Q: What is the target, and where does the binder sit?

A: It is a cupin 2 conserved barrel domain-containing protein from Pseudomonadota. The binder, a nanobody, sits against several strands and neighboring loops that mix charged and aromatic side chains. Nothing here is measured: all structures and effects on binding are computed.

Q: These are the sequences, each numbered sequentially rather than by an antibody scheme.

Target: MPNEPCLENFSDWSTERRQEIVENWSNRQVGSRVVSETDNLRIWHLELQPGERAPFHRHQESYFWTVIGEGKSRSHYHDGAIRDTNYQPGDTRHYDIREGDFFVHDLENIGSTTLVFVTVEFKR

Starting nanobody: QVQLVESGGGLVQAGDSLRVSCAGSGFSFSEYPSGWFRQAPGKEREFVASIDRFDETSYADSVRGRFTISRDNAESMMYLQMNSLKPEDTAVYYCAAGSRRDNLPVSMSLYAYWGQGTQVTVSS

Predicted structure:
Amino acid sequence: MPNEPCLENFSDWSTERRQEIVENWSNRQVGSRVVSETDNLRIWHLELQPGERAPFHRHQESYFWTVIGEGKSRSHYHDGAIRDTNYQPGDTRHYDIREGDFFVHDLENIGSTTLVFVTVEFKR
Amino acid sequence: QVQLVESGGGLVQAGDSLRVSCAGSGFSFSEYPSGWFRQAPGKEREFVASIDRFDETSYADSVRGRFTISRDNAESMMYLQMNSLKPEDTAVYYCAAGSRRDNLPVSMSLYAYWGQGTQVTVSS
């Protein structure tokens, strides 16, 4: 797995953010806690109060999340992209991540509501 | 067959605006992620902006706030509005499309189809 961060992608980032993505390059904690696990599935809960962040983490298994309630987030990605997302209750997004593919991102609650996600990883 | 054709490039002065367009055939902008990449002389191709089937957008940090991606599904067009252009925006701009509905469109490896590019040159 060729999995070193490309530092050129982060030239406009703060020193702190660059340090965090490097330190968390292999962080598989994609939520706050695992709430259920079977042979095939790992289910996470993530809860972020306004202004809270999930630190950088690595997705390399296929997964989906569903959001409980409305809200707004900002994520920074390992290729230098930034994405703001508005959520409505029940919004669900599925990510099909093939073997050898990955992405690394953080997630910040930039809204005024509590963001709650249920995330389901499909174990290989 | 999927074809993507960029247009609207040109020579402009720093501070100017320019809109580049991507005409698509053989696929649907409303159903697949699509985006813009650019390549300056002597540099690697880099992510600029993307839009997914939910109209959620992502931007490189260097263009966020100045560039806006949009699409017109009825006309089978995708656009990049580029405001407050700087000499460092000089590049060939490529439109790109993914072949899978649920992939996160921030990584170049997730895009299967590419246009031939349109030159944007920003003089100081």

Each candidate modifies the best design so far and is compared with it. What do the replacements P105E and L110A do?

A: Predicted affinity is lower. In CDR3, P105 only grazes target R83 and L110 has no lasting contact, so lost contacts hardly explain why the candidate cannot be placed reliably.

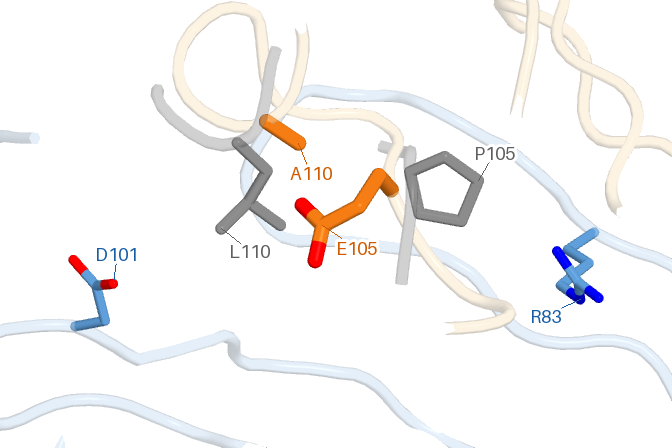
P105E and L110A near target R83 and D101, with old side chains gray, new ones orange and target residues blue. Only one of the repeated predictions is pictured each time, with dashes for its possible hydrogen bonds; the text counts only contacts that most of the models share.

Q: What about F54R and Y59L in CDR2?

A: They are expected to reduce affinity sharply, and the binding position becomes uncertain. F54 lies against target R93, which might repel another arginine. Y59 pairs its backbone with target I82.

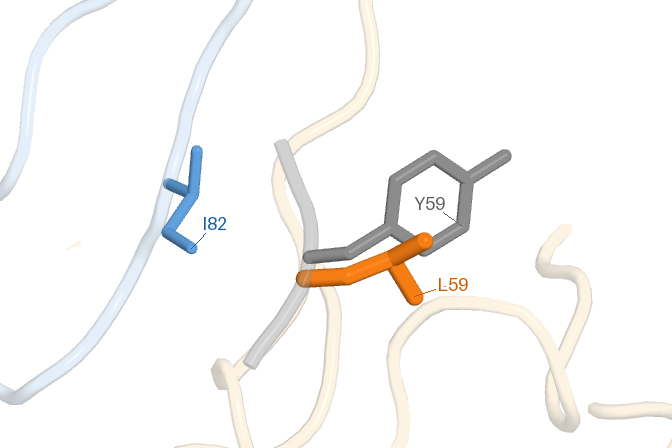
Y59L beside target I82.

Q: And S58R with D102L?

A: This is expected to be a much weaker binder, with no dependable placement. S58 in CDR2 rests against target R83, where arginine would add bulk and like charge. D102 in CDR3 only skims target H94, Y95 and D96.

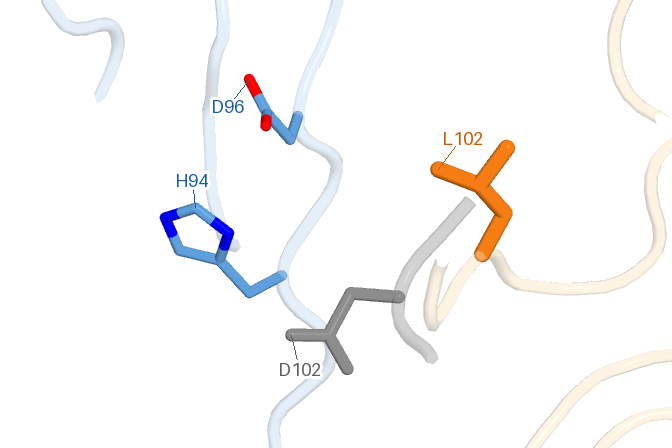
D102L near target H94 and D96, overlaid on the earlier pose.

Q: How do R100F and P105G fare?

A: They are predicted to destabilize the complex greatly, leaving its geometry unresolved. Phenylalanine cannot keep the salt bridge from R100 in CDR3 to target D96, and glycine may loosen a loop that proline stiffens.

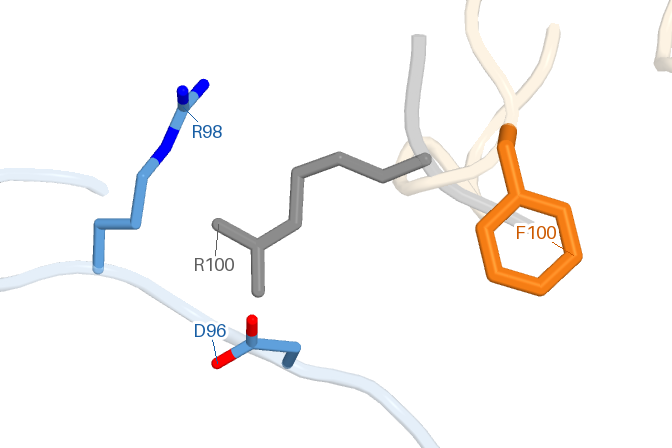
R100F near target D96 and R98.

Q: What follows from S58M and N103Y?

A: Predicted affinity is far lower, and no clear arrangement emerges. Methionine may crowd target R83. N103 in CDR3 has no consistent contact to lose, though tyrosine needs more room.

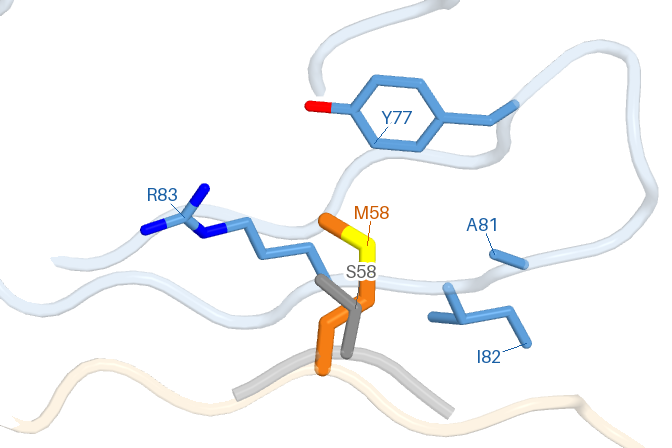
S58M among target Y77, A81, I82 and R83.

Q: What about F54Y and T57K?

A: They are expected to enhance affinity, making this the best design so far. Tyrosine keeps a ring against target R93 and adds a hydroxyl. K57 in CDR2 brushes target R83 and D84, as threonine did, plus I82. These similar contacts leave the gain unexplained.

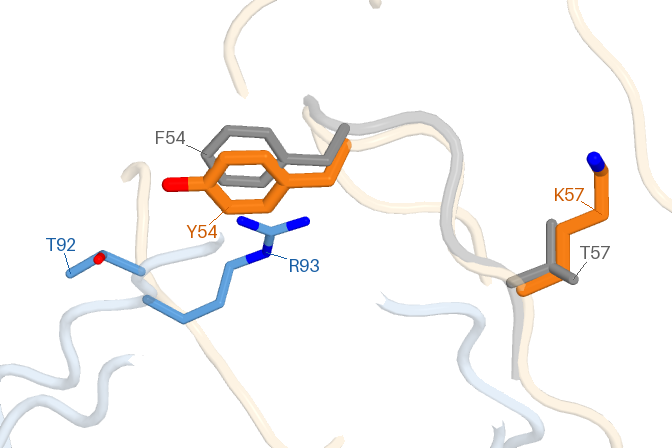
F54Y and T57K, with target T92 and R93.

Q: And Y54F with S58T?

A: Predicted affinity is lower. Either ring meets target R93, but S58 hydrogen-bonds to target R83 in the best design so far, whereas threonine only leans against it. Losing that bond may contribute.

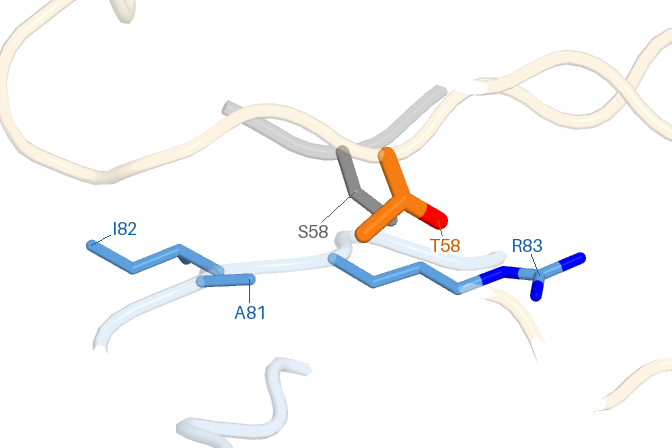
S58T beside target A81, I82 and R83.

Q: What do P105E and S107D do?

A: The pair is predicted to destabilize the complex. P105 now nestles against target Y77 and F103, contacts that glutamate loses. Further along CDR3, D107 gives up serine's backbone hydrogen bond to target D79, perhaps through charge repulsion. A new bond from binder N103 to target D96's backbone apparently cannot compensate.

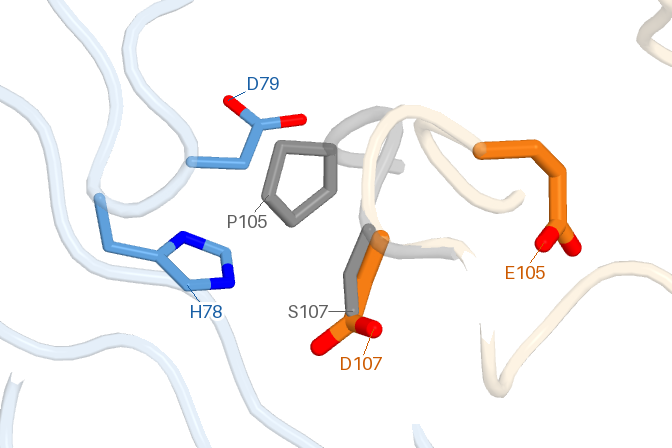
P105E and S107D with target H78 and D79, the old binder overlaid on the new pose.

Q: How about E56V with R100Y?

A: This is expected to be a far weaker binder, and its position is unsettled. E56 in CDR2 forms salt bridges with target R83 and R93, while R100 bonds to target D96's backbone and pairs with target D101. Removing both complementary charges is a likely cause.

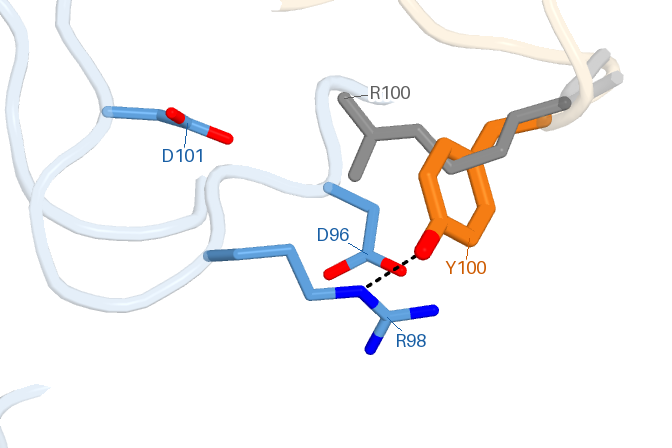
R100Y near target D96, R98 and D101.

Q: And D52N with Y54D?

A: They are expected to reduce affinity. N52 in CDR2 loses aspartate's salt bridge to target R83. D54 gains one with target R93, and binder E56 and S62 add contacts with target R83 and D12, respectively. Those gains may not make up for the lost bridge and ring.

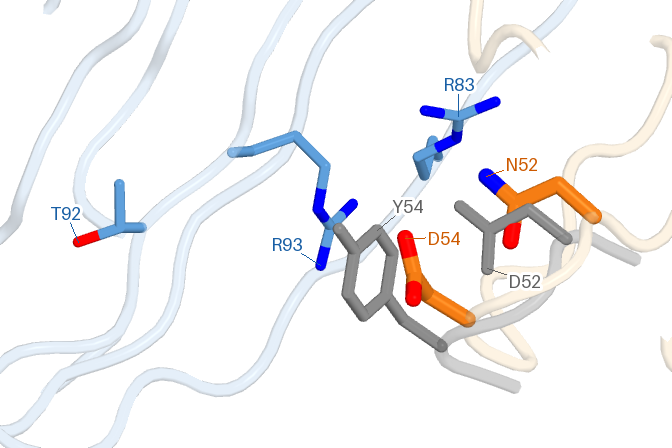
D52N and Y54D near target R83, T92 and R93.

Q: What happens with Y54A and S58R?

A: Predicted affinity is much lower, with no trustworthy fit. Alanine removes the ring against target R93, and arginine puts a long, positive side chain where serine bonds to the equally positive target R83.

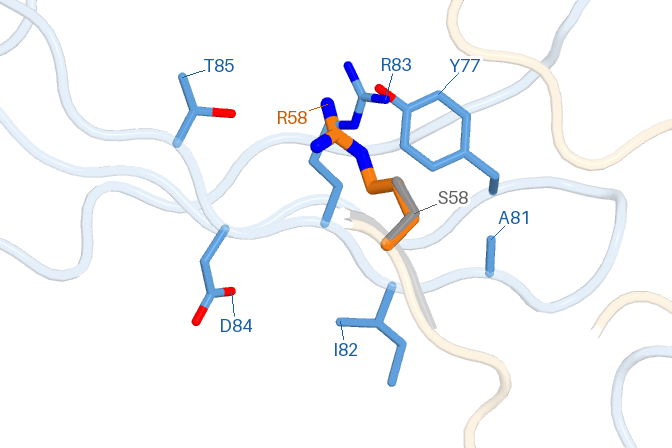
S58R near target R83 and its neighbors, overlaid on the earlier pose.

Q: What about Y54F and Y59K?

A: They are predicted to destabilize the complex severely. Yet F54 still meets target R93 and K59 keeps the backbone bond to target I82, so the contacts do not account for the drop.

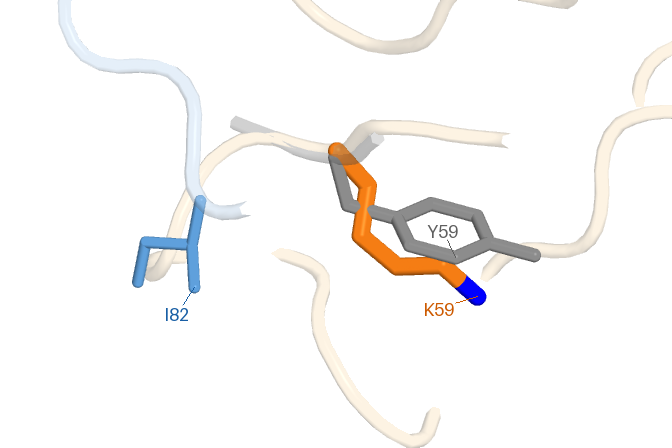
Y59K beside target I82.

Q: And D102N with V106G?

A: This is expected to be a stronger binder and becomes the best design so far. D102 sits against target Y95 and the like-charged D96; neutral asparagine instead hydrogen-bonds to target H94's backbone. In the same loop, G106 trades valine's contacts with target D79 and A81 for a backbone bond to target H78. Relieved repulsion and new bonds could both help.

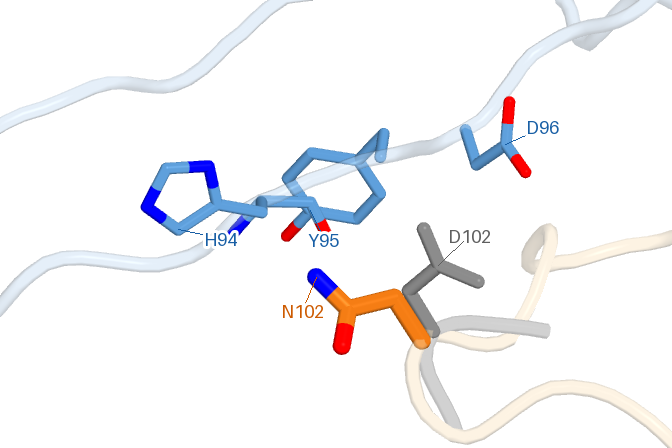
D102N near target H94, Y95 and D96.

Q: How do S58K and N102R fare?

A: They are expected to reduce affinity steeply, and the binder cannot be positioned with confidence. Both replace small hydrogen-bonding residues with long, positive ones, which may disrupt the bonds to target R83 and H94.

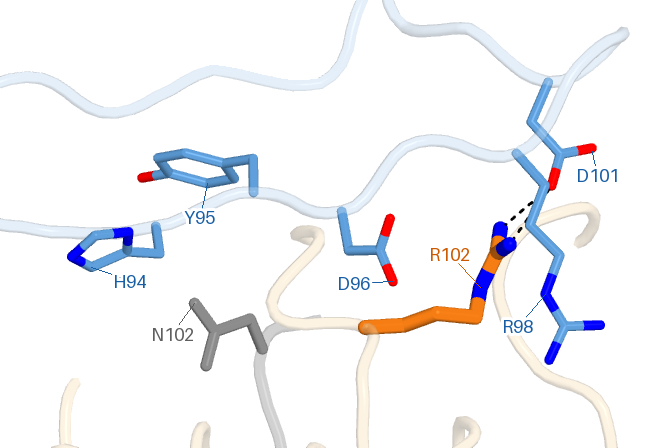
N102R among target H94, Y95, D96, R98 and D101.

Q: What about Y54Q with Y59F?

A: Predicted affinity is lower. Q54 still touches target R93, and F59 retains the backbone bond to target I82. Farther off, binder R100 and G106 lose their hydrogen bonds to target D96 and H78, which may contribute.

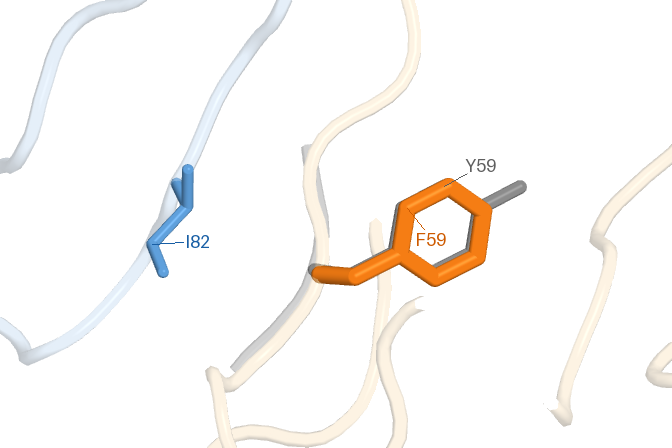
Y59F beside target I82.

Q: And Y54M with P105T?

A: A much weaker binder is expected, with an uncertain placement. Methionine offers target R93 no aromatic face, and threonine may fit target Y77 and F103 less well than proline's rigid ring.

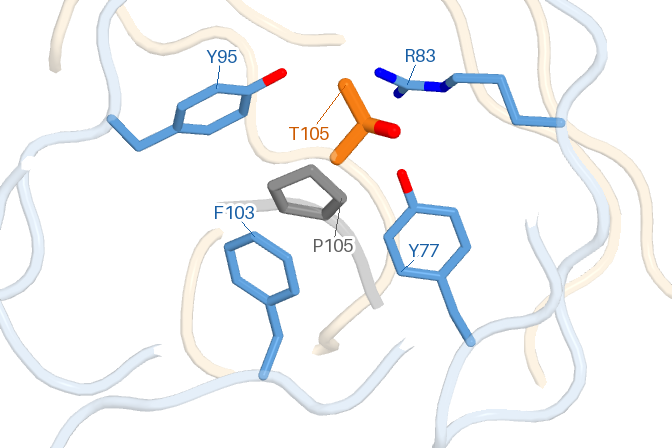
P105T near target Y77, R83, Y95 and F103, overlaid on the earlier pose.

Q: What do D52N and L110R do?

A: They are predicted to stabilize the complex, and both are kept. Where leucine only grazes target D101, R110 forms a salt bridge with it and bonds to target F102's backbone. That plausibly outweighs N52 losing the salt bridge to target R83, though neither replacement appears alone.

CDR3 also rearranges. Binder N103 gains contacts with target H94 and Y95, and S107 bonds to target D79. Meanwhile, R100 loses its bridge to target D101 and its bond to target D96's backbone, and G106 its bond to target H78.

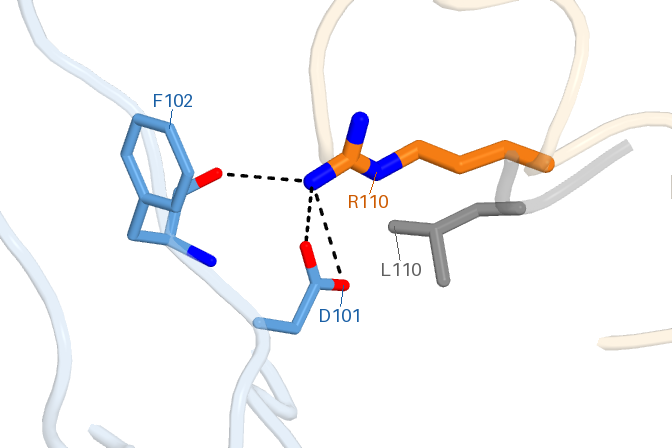
L110R beside target D101 and F102.

Q: Which design is best overall?

A: The one carrying D52N, F54Y, T57K, D102N, V106G and L110R. Its predicted affinity is far higher than the start's, although the modelled interface is only moderately certain.

Final nanobody: QVQLVESGGGLVQAGDSLRVSCAGSGFSFSEYPSGWFRQAPGKEREFVASINRYDEKSYADSVRGRFTISRDNAESMMYLQMNSLKPEDTAVYYCAAGSRRNNLPGSMSRYAYWGQGTQVTVSS

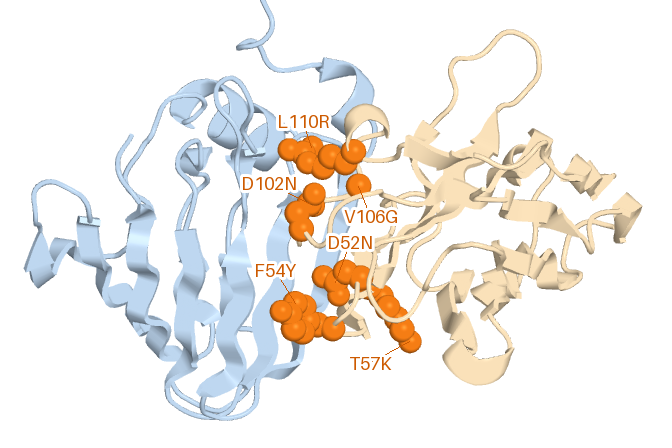
The final complex, with the target pale blue, the binder pale orange and changed side chains as orange spheres.

Q: What does this target want from a binder?

A: In CDR2, the predictions favor tyrosine at 54 against target R93, acidic E56 reaching target R83 and R93, and small, polar S58 bonding to R83. Y59 pairs its backbone with target I82, and every candidate altering it fares worse. Framework F47 covers target A81, while D61 and R64 flank target I82, with R64 also pairing with target D84.

In CDR3, they favor positive R100 and R110 facing target D96 and D101, and neutral N102 together with G106. Polar N103 and the backbone of S107 supply hydrogen bonds, while nonpolar L104 and P105 cover target Y95, F103 and Y77.

They disfavor larger side chains at binder position 58, losing the ring at 54 or the proline at 105, removing the charges at 56 and 100, and placing acids close to target D79 or D96. Because all replacements come in pairs, these preferences for individual positions remain inferences.